# Fitting a helical minibinder to an HxlR-type protein

An arginine jutted from a loop at the centre of this site, with a helix on one side and a proline-rich turn on the other. It belonged to the target, an HTH hxlR-type domain-containing protein from Actinomycetes.

Target sequence: MTRSRAQDPDVCGVTAAIAVIDGKWKTSLLWLLESGPHRPAELRRRLPGLSEKVLTQALREMAEDGLVHREVYDVLPPKTVYTLTGLGRDLSEALGPVSDWGHGHLDRLREREREREAAS

The starting minibinder, 92 residues long: MSEDIKKLEEFVKEAEEMLKGPVSSEEFQELLRSIVGFEIRLAKEDPEVKEEMYNAIDVYDVYSDRPEKFHEALEFQIEILEKAIEKLKKQQ

Predicted structure:
Amino acid sequence: MTRSRAQDPDVCGVTAAIAVIDGKWKTSLLWLLESGPHRPAELRRRLPGLSEKVLTQALREMAEDGLVHREVYDVLPPKTVYTLTGLGRDLSEALGPVSDWGHGHLDRLREREREREAAS
Amino acid sequence: MSEDIKKLEEFVKEAEEMLKGPVSSEEFQELLRSIVGFEIRLAKEDPEVKEEMYNAIDVYDVYSDRPEKFHEALEFQIEILEKAIEKLKKQQ
């Protein structure tokens, strides 16, 4: 019932880190925000298939976990801009080697997924 | 173009009707999803309304978890929609 995250006292650091970026979109959001501040619409445009509901939920969770900072400008209508925190940047850098591994094996990973889908 | 303006005007009417009473989170989400989805498609075809699309998503981001502010959010969405309509009419 309750989502398991870094609250589990026996979880290892890798498992805790993965829980913080759990979901389809959070790693992509980290990568986009490395290049600088973004409005929500800029993030949505760069990520096909991402709805504003899912985007907002992901960004709120990332802000709650301290990975991004949300600035709300006092204008009419209000404007928001998201930036990485120091913690968010540290995590993004830590994921670089993991990303390299994934890209280096992408064809094999896709073939195994097709095999699993055919076996179902 | 004329079909796009009509659709935007329909959204304004829906938002104005919704302002007449209490708004559930489900009603709010459904209408804003429709508005934002349409504005995204429109901005791809007509960059002149890109800022209106950006503003619509910002308003959603600020207000979507604040039911006490849904009327304020709808008022902003009406303003944004009307500005998009104005821009499209200038192109005719």

That arginine was the target's Arg39, and the binder's third helix lay across it. Every structure and outcome here was predicted by computer, not measured in an experiment. Each candidate was made from and compared with the best design so far, called the reference.

## 1. Asn55 to Gln

With Gln replacing Asn55 in the binder's third helix, the modelled interaction got stronger. Asn had hydrogen-bonded to the target's Arg39 and rested against its Pro77, whereas Gln kept only the proline contact. Gln generally suits helices better, but the contacts did not explain the gain. This candidate became the reference.

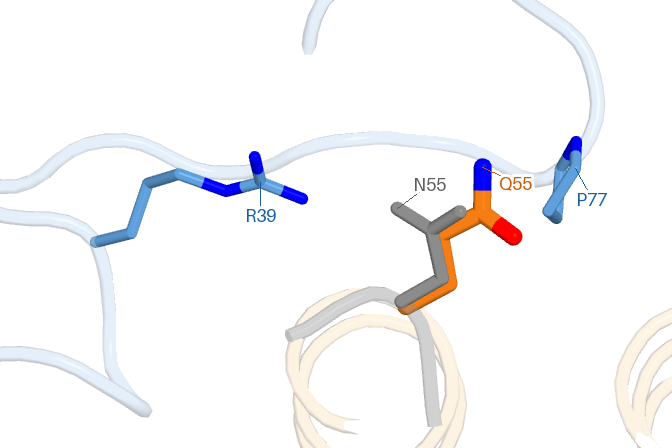
Asn55 to Gln beside Arg39 and Pro77, with the old side chain gray, the new one orange and target residues blue. These views use one predicted model apiece and draw its polar contacts as dashes; a bond that most other predictions lack is treated as absent in the text.

## 2. Leu32 to Ala and Ile57 to Leu

This pair was computed to be favorable. Position 32, in the second helix, only grazed the target's Glu52 either way. In the third helix, Ile57 had met the target's Pro40 and Ala41, and Leu also reached Arg44 and Glu52. The binder's Arg33 replaced its Val36 against Glu52, and its Met53 gained contact with Ala41. A closer fit may have helped, though neither substitution could be credited alone. Both entered the reference.

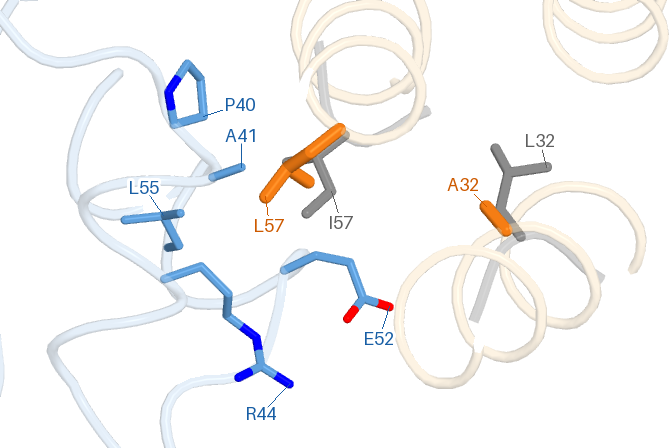
Ile57 to Leu and Leu32 to Ala, with target Pro40, Ala41, Arg44 and Glu52.

## 3. Leu57 to Gly

Changing Leu57 to Gly left the modelled interface about as good. Gly merely brushed the target's Pro40 and Ala41, but other contacts shifted, and the binder's Tyr60 gained a hydrogen bond to the backbone of target Lys53. Such adjustments may have compensated. The reference kept Leu.

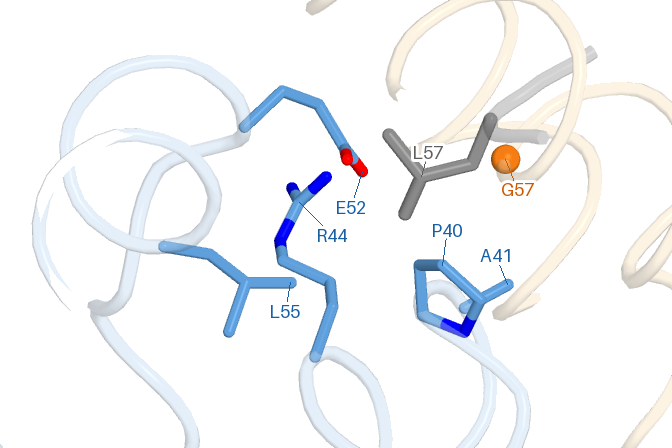
Leu57 to Gly, with target Pro40, Ala41, Arg44 and Glu52.

## 4. Phe76 to His

His in place of Phe76, in the fourth helix, made little computed difference. Phe had covered the target's Leu76, Pro77 and Pro78; the smaller, more polar ring held only the prolines. The leucine contact seemed dispensable, and the reference stood.

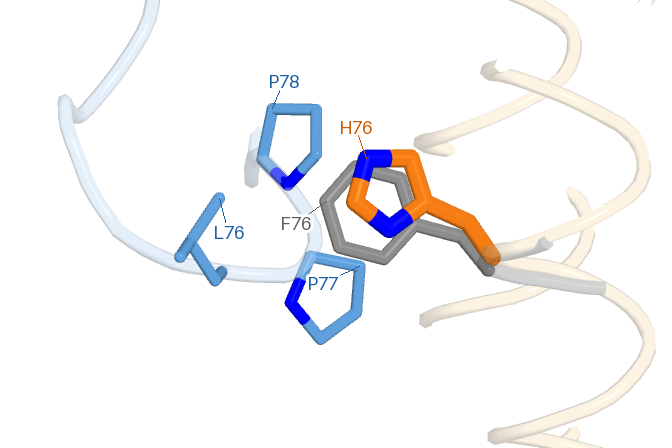
Phe76 to His, with target Leu76, Pro77 and Pro78.

## 5. Lys50 to Arg

Exchanging Lys50 for Arg in the third helix left the modelled interaction essentially level. Both put a positive charge near the target's Arg45, so any repulsion presumably persisted. Lys stayed.

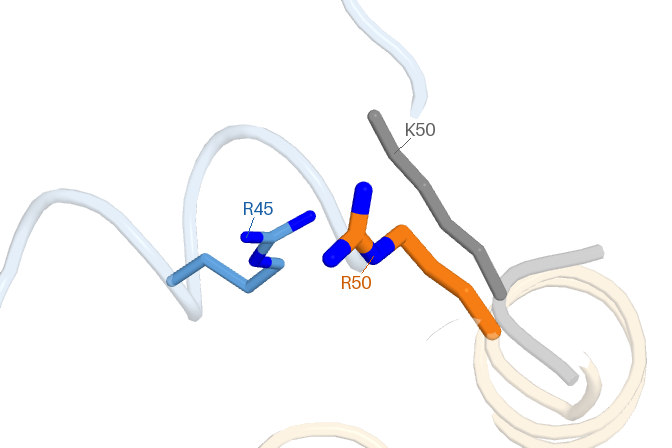
Lys50 to Arg, with target Arg45.

## 6. Ala73 to Gly and Phe76 to Met

By the model, this candidate was about as likely to bind as the reference. Neither residue at binder position 73 made steady contact. Met76, like His before it, gave up the target's Leu76 but kept Pro77 and Pro78, suggesting that the prolines did not require an aromatic partner. Neither substitution was kept.

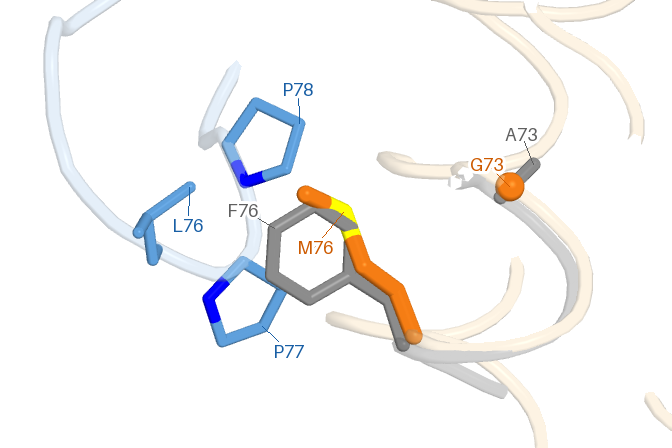
Phe76 to Met and Ala73 to Gly, with target Leu76, Pro77 and Pro78.

## 7. Leu57 to Pro and Asp61 to Asn

With these two third-helix substitutions, the modelled interface deteriorated sharply. Asp61 had formed a salt bridge with the target's Arg70 and hydrogen bonds with its Thr80 and Tyr82. Neutral Asn still hydrogen-bonded to Arg70 and Tyr82, but lost the salt bridge and the Thr80 bond. Pro57 touched only target Ala41, and proline tends to disrupt helices. Either could have been responsible, and both were dropped.

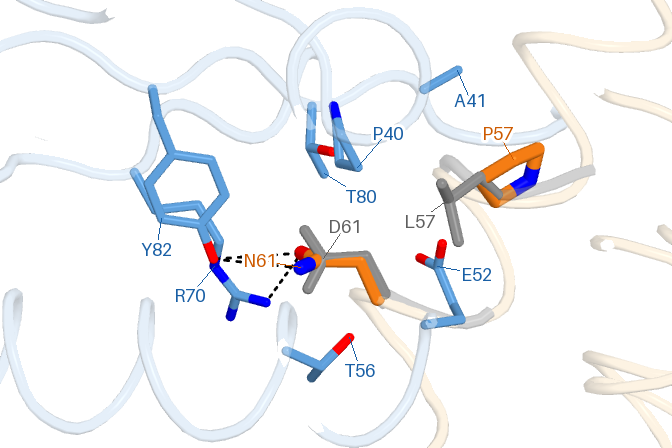
Asp61 to Asn and Leu57 to Pro, with target Ala41, Arg70, Thr80 and Tyr82.

## 8. Ala32 to Leu and Asp58 to Glu

Combining Leu32 with Glu58 was computed to be unfavorable. Position 32 still hardly met the target. In the third helix, Glu kept Asp's salt bridge to target Arg39 and its contact with Lys79, while also pressing against Arg39 and Pro40. The longer acid may have crowded the site, or restoring Leu may have undone an earlier gain. The reference was unchanged.

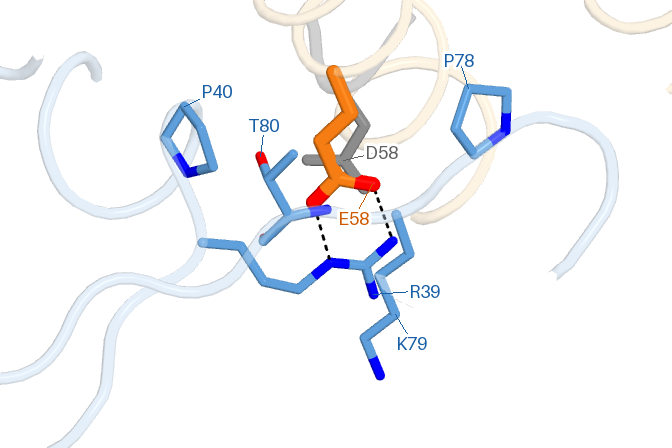
Asp58 to Glu, with target Arg39, Pro40 and Lys79.

## 9. Tyr54 to Gly

When the third helix's Tyr54 became Gly, the modelled interaction got weaker. Tyr had lain against the target's Arg39, Ala41 and Glu42 and hydrogen-bonded to its Arg45. Gly scarcely reached the first two. Losing that broad coverage probably mattered, perhaps along with glycine's flexibility. Tyr was retained.

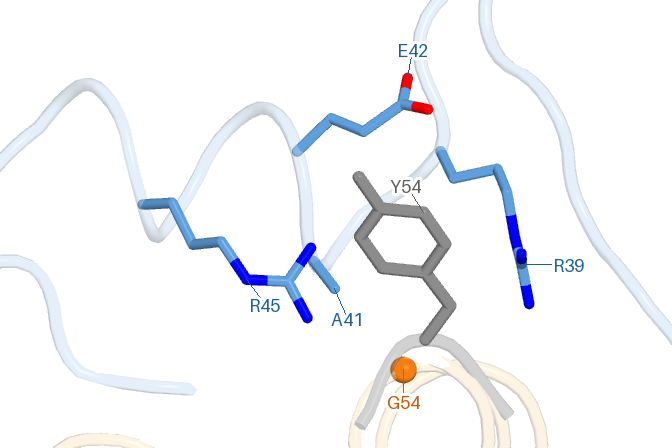
Tyr54 to Gly, with target Arg39, Ala41, Glu42 and Arg45.

## 10. Gln55 to Ile

Ile in place of Gln55 made the design less likely to bind, by the model. Both touched the target's Pro77, so the contacts offered no clear reason. Since Gln had also beaten Asn, a long, flexible polar side chain may have suited this position best. Gln remained.

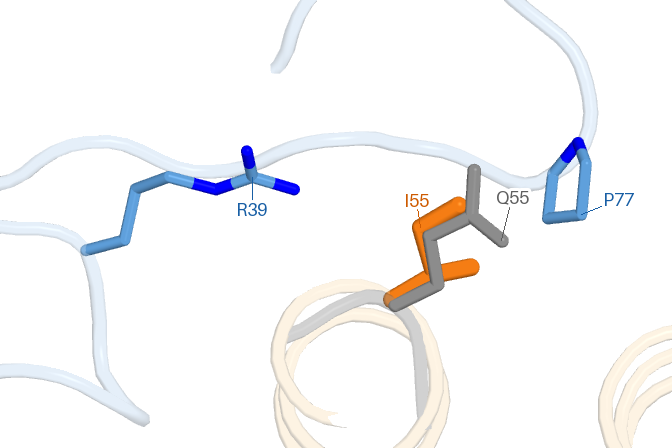
Gln55 to Ile, with target Arg39 and Pro77.

## 11. Ile40 to Phe and Asp65 to Glu

Together these were computed to be roughly neutral. In the second helix, Phe40 added the target's Arg45 to Ile's contact with Arg44. In the loop after the third helix, Glu65 still touched target Arg60 but lost Asp's salt bridge, and the binder's Ser64 lost its hydrogen bond to that arginine. Gains and losses may have cancelled. Neither substitution was adopted.

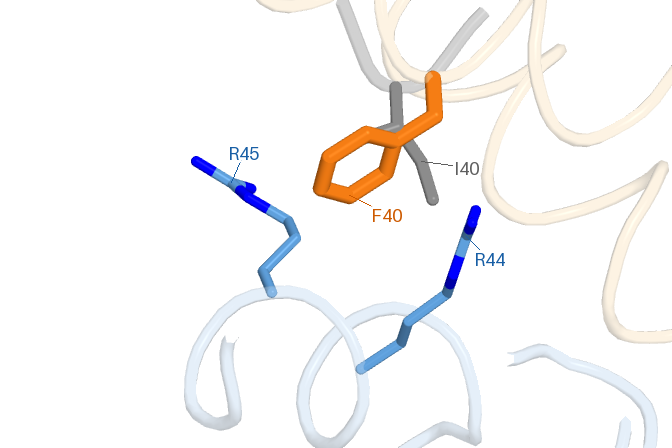
Ile40 to Phe, with target Arg44 and Arg45.

## 12. Glu51 to Arg and Asp58 to Leu

This third-helix pair was computed to be strongly unfavorable. Both acids had formed salt bridges with the target's Arg39; now one was positive and the other nonpolar. The model could not place the binder reliably, so new contacts were unknown. Depriving Arg39 of both partners was a plausible cause, and the reference kept its acids.

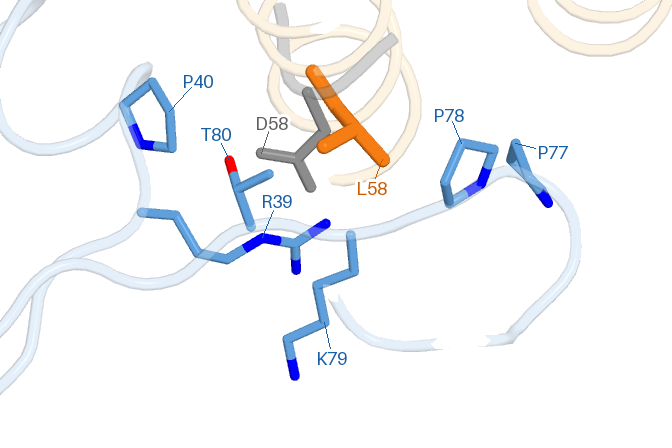
Asp58 to Leu, with the variant laid onto the earlier pose beside target Arg39 and Lys79.

## 13. Lys50 to Glu and Val59 to Ala

The modelled interface deteriorated with Glu50 and Ala59, both in the third helix. Glu turned a like-charge encounter with the target's Arg45 into a salt bridge. Val59 had skimmed the target's Pro77 and Pro78, and Ala skimmed only Pro78. These contacts did not explain the decline, though trimming Val might have loosened the binder itself. The pair was discarded.

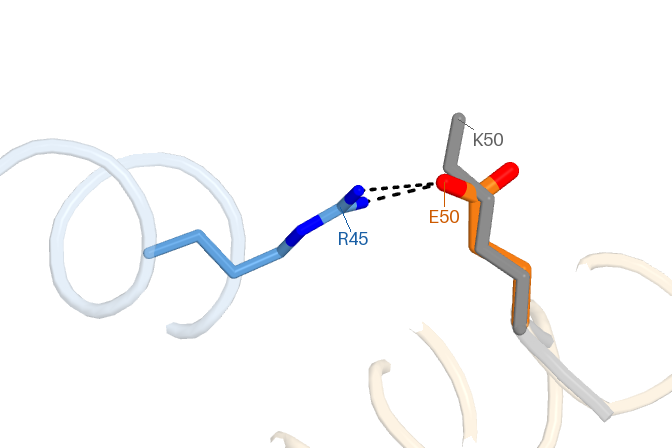
Lys50 to Glu, with target Arg45.

## 14. Val36 to Arg and Asp65 to Glu

Introducing Arg36 in the second helix alongside Glu65 made the modelled interaction weaker. The binder took a different pose. Val36 had grazed the target's Glu52, but Arg formed a salt bridge with Asp74 and met Val75 and Pro78. Binder position 65 exchanged target Arg60 for Arg45. The new salt bridges apparently did not repay the loss of the original fit, and the reference held.

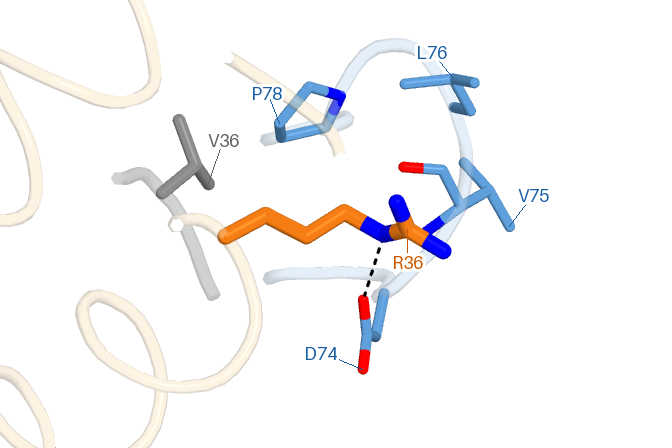
Val36 to Arg near target Asp74, Val75 and Pro78, with the old binder laid onto the new pose.

## 15. Leu57 to Met

Swapping Leu57 for Met had no clear computed effect. Met kept the target's Pro40, Ala41 and Glu52 but lost Arg44. As with Gly, the full reach of Leu appeared unnecessary. The substitution was not carried forward.

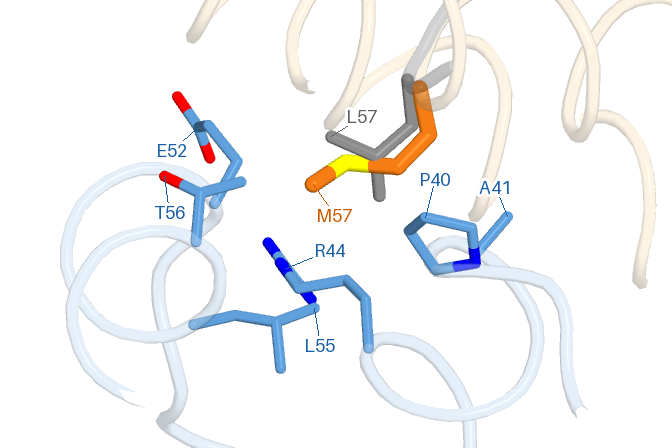
Leu57 to Met, with target Pro40, Ala41, Arg44 and Glu52.

## 16. Val62 to Ala

Shortening Val62 to Ala in the third helix made the modelled interaction much weaker. Ala still touched the target's Pro78, but the binder's neighboring Asp61 lost its hydrogen bond to target Thr80. Valine's two extra methyl groups may have filled space beside the proline and helped seat that aspartate. Val stayed.

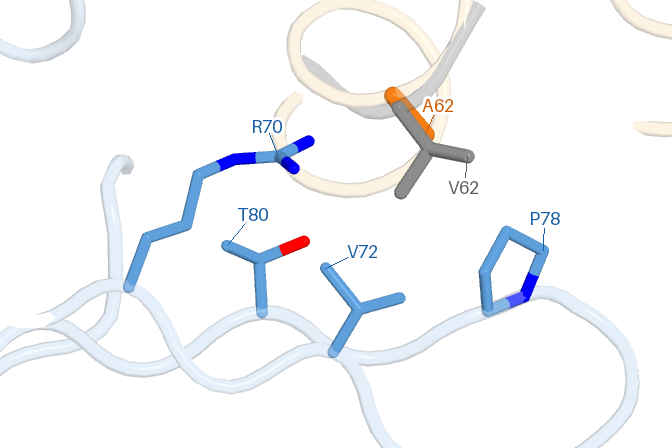
Val62 to Ala, with target Arg70, Val72, Pro78 and Thr80.

## 17. Gln29 to Asp and Leu57 to Asp

With these two aspartates, the modelled interface held roughly steady. In the second helix, Asp29 turned a glancing contact with the target's Lys53 into a salt bridge. Asp57 kept target Ala41 and paired with Arg44, but lost Pro40 and Glu52. Charge pairing may have offset lost packing. The reference was not replaced.

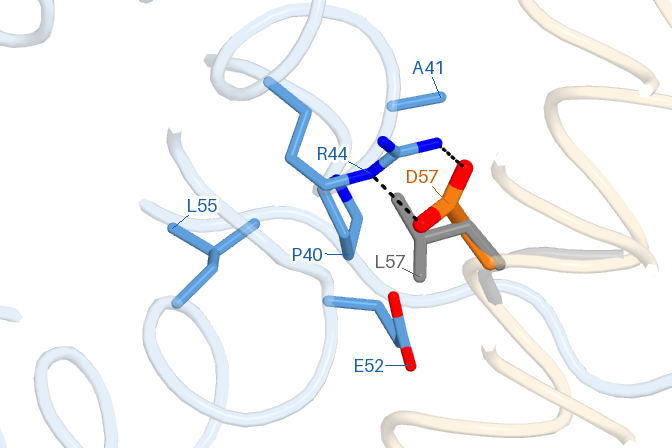
Leu57 to Asp, with target Pro40, Ala41, Arg44 and Glu52.

## What the predictions favored

The best design was candidate 2, carrying Leu32 to Ala, Asn55 to Gln and Ile57 to Leu. Its modelled interface was confidently placed and much improved over the start.

Its sequence: MSEDIKKLEEFVKEAEEMLKGPVSSEEFQELARSIVGFEIRLAKEDPEVKEEMYQALDVYDVYSDRPEKFHEALEFQIEILEKAIEKLKKQQ

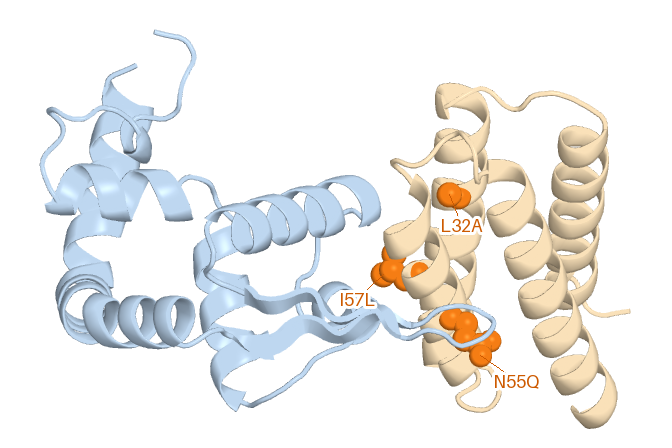
The final complex, with the target pale blue, the binder pale orange and side chains differing from the start as orange spheres.

The binder's third helix carried most of the interface. Single substitutions gave the clearest evidence, favoring Val's nonpolar bulk at 62 against the target's Pro78, Tyr at 54 across the target's Arg39, Ala41 and Glu42, and Gln at 55 beside its Pro77. Paired substitutions suggested, less certainly, keeping Glu51 and Asp58 for the target's Arg39, and Asp61 for its Arg70, Thr80 and Tyr82.

Binder positions 57 and 76 tolerated varied side chains, although proline at 57 remained suspect. The predictions argued against shrinking 54 or 62, stripping acids from the centre of the helix, or assuming that a new salt bridge would help. They favored preserving close packing and the existing acidic partners of the target's central arginines.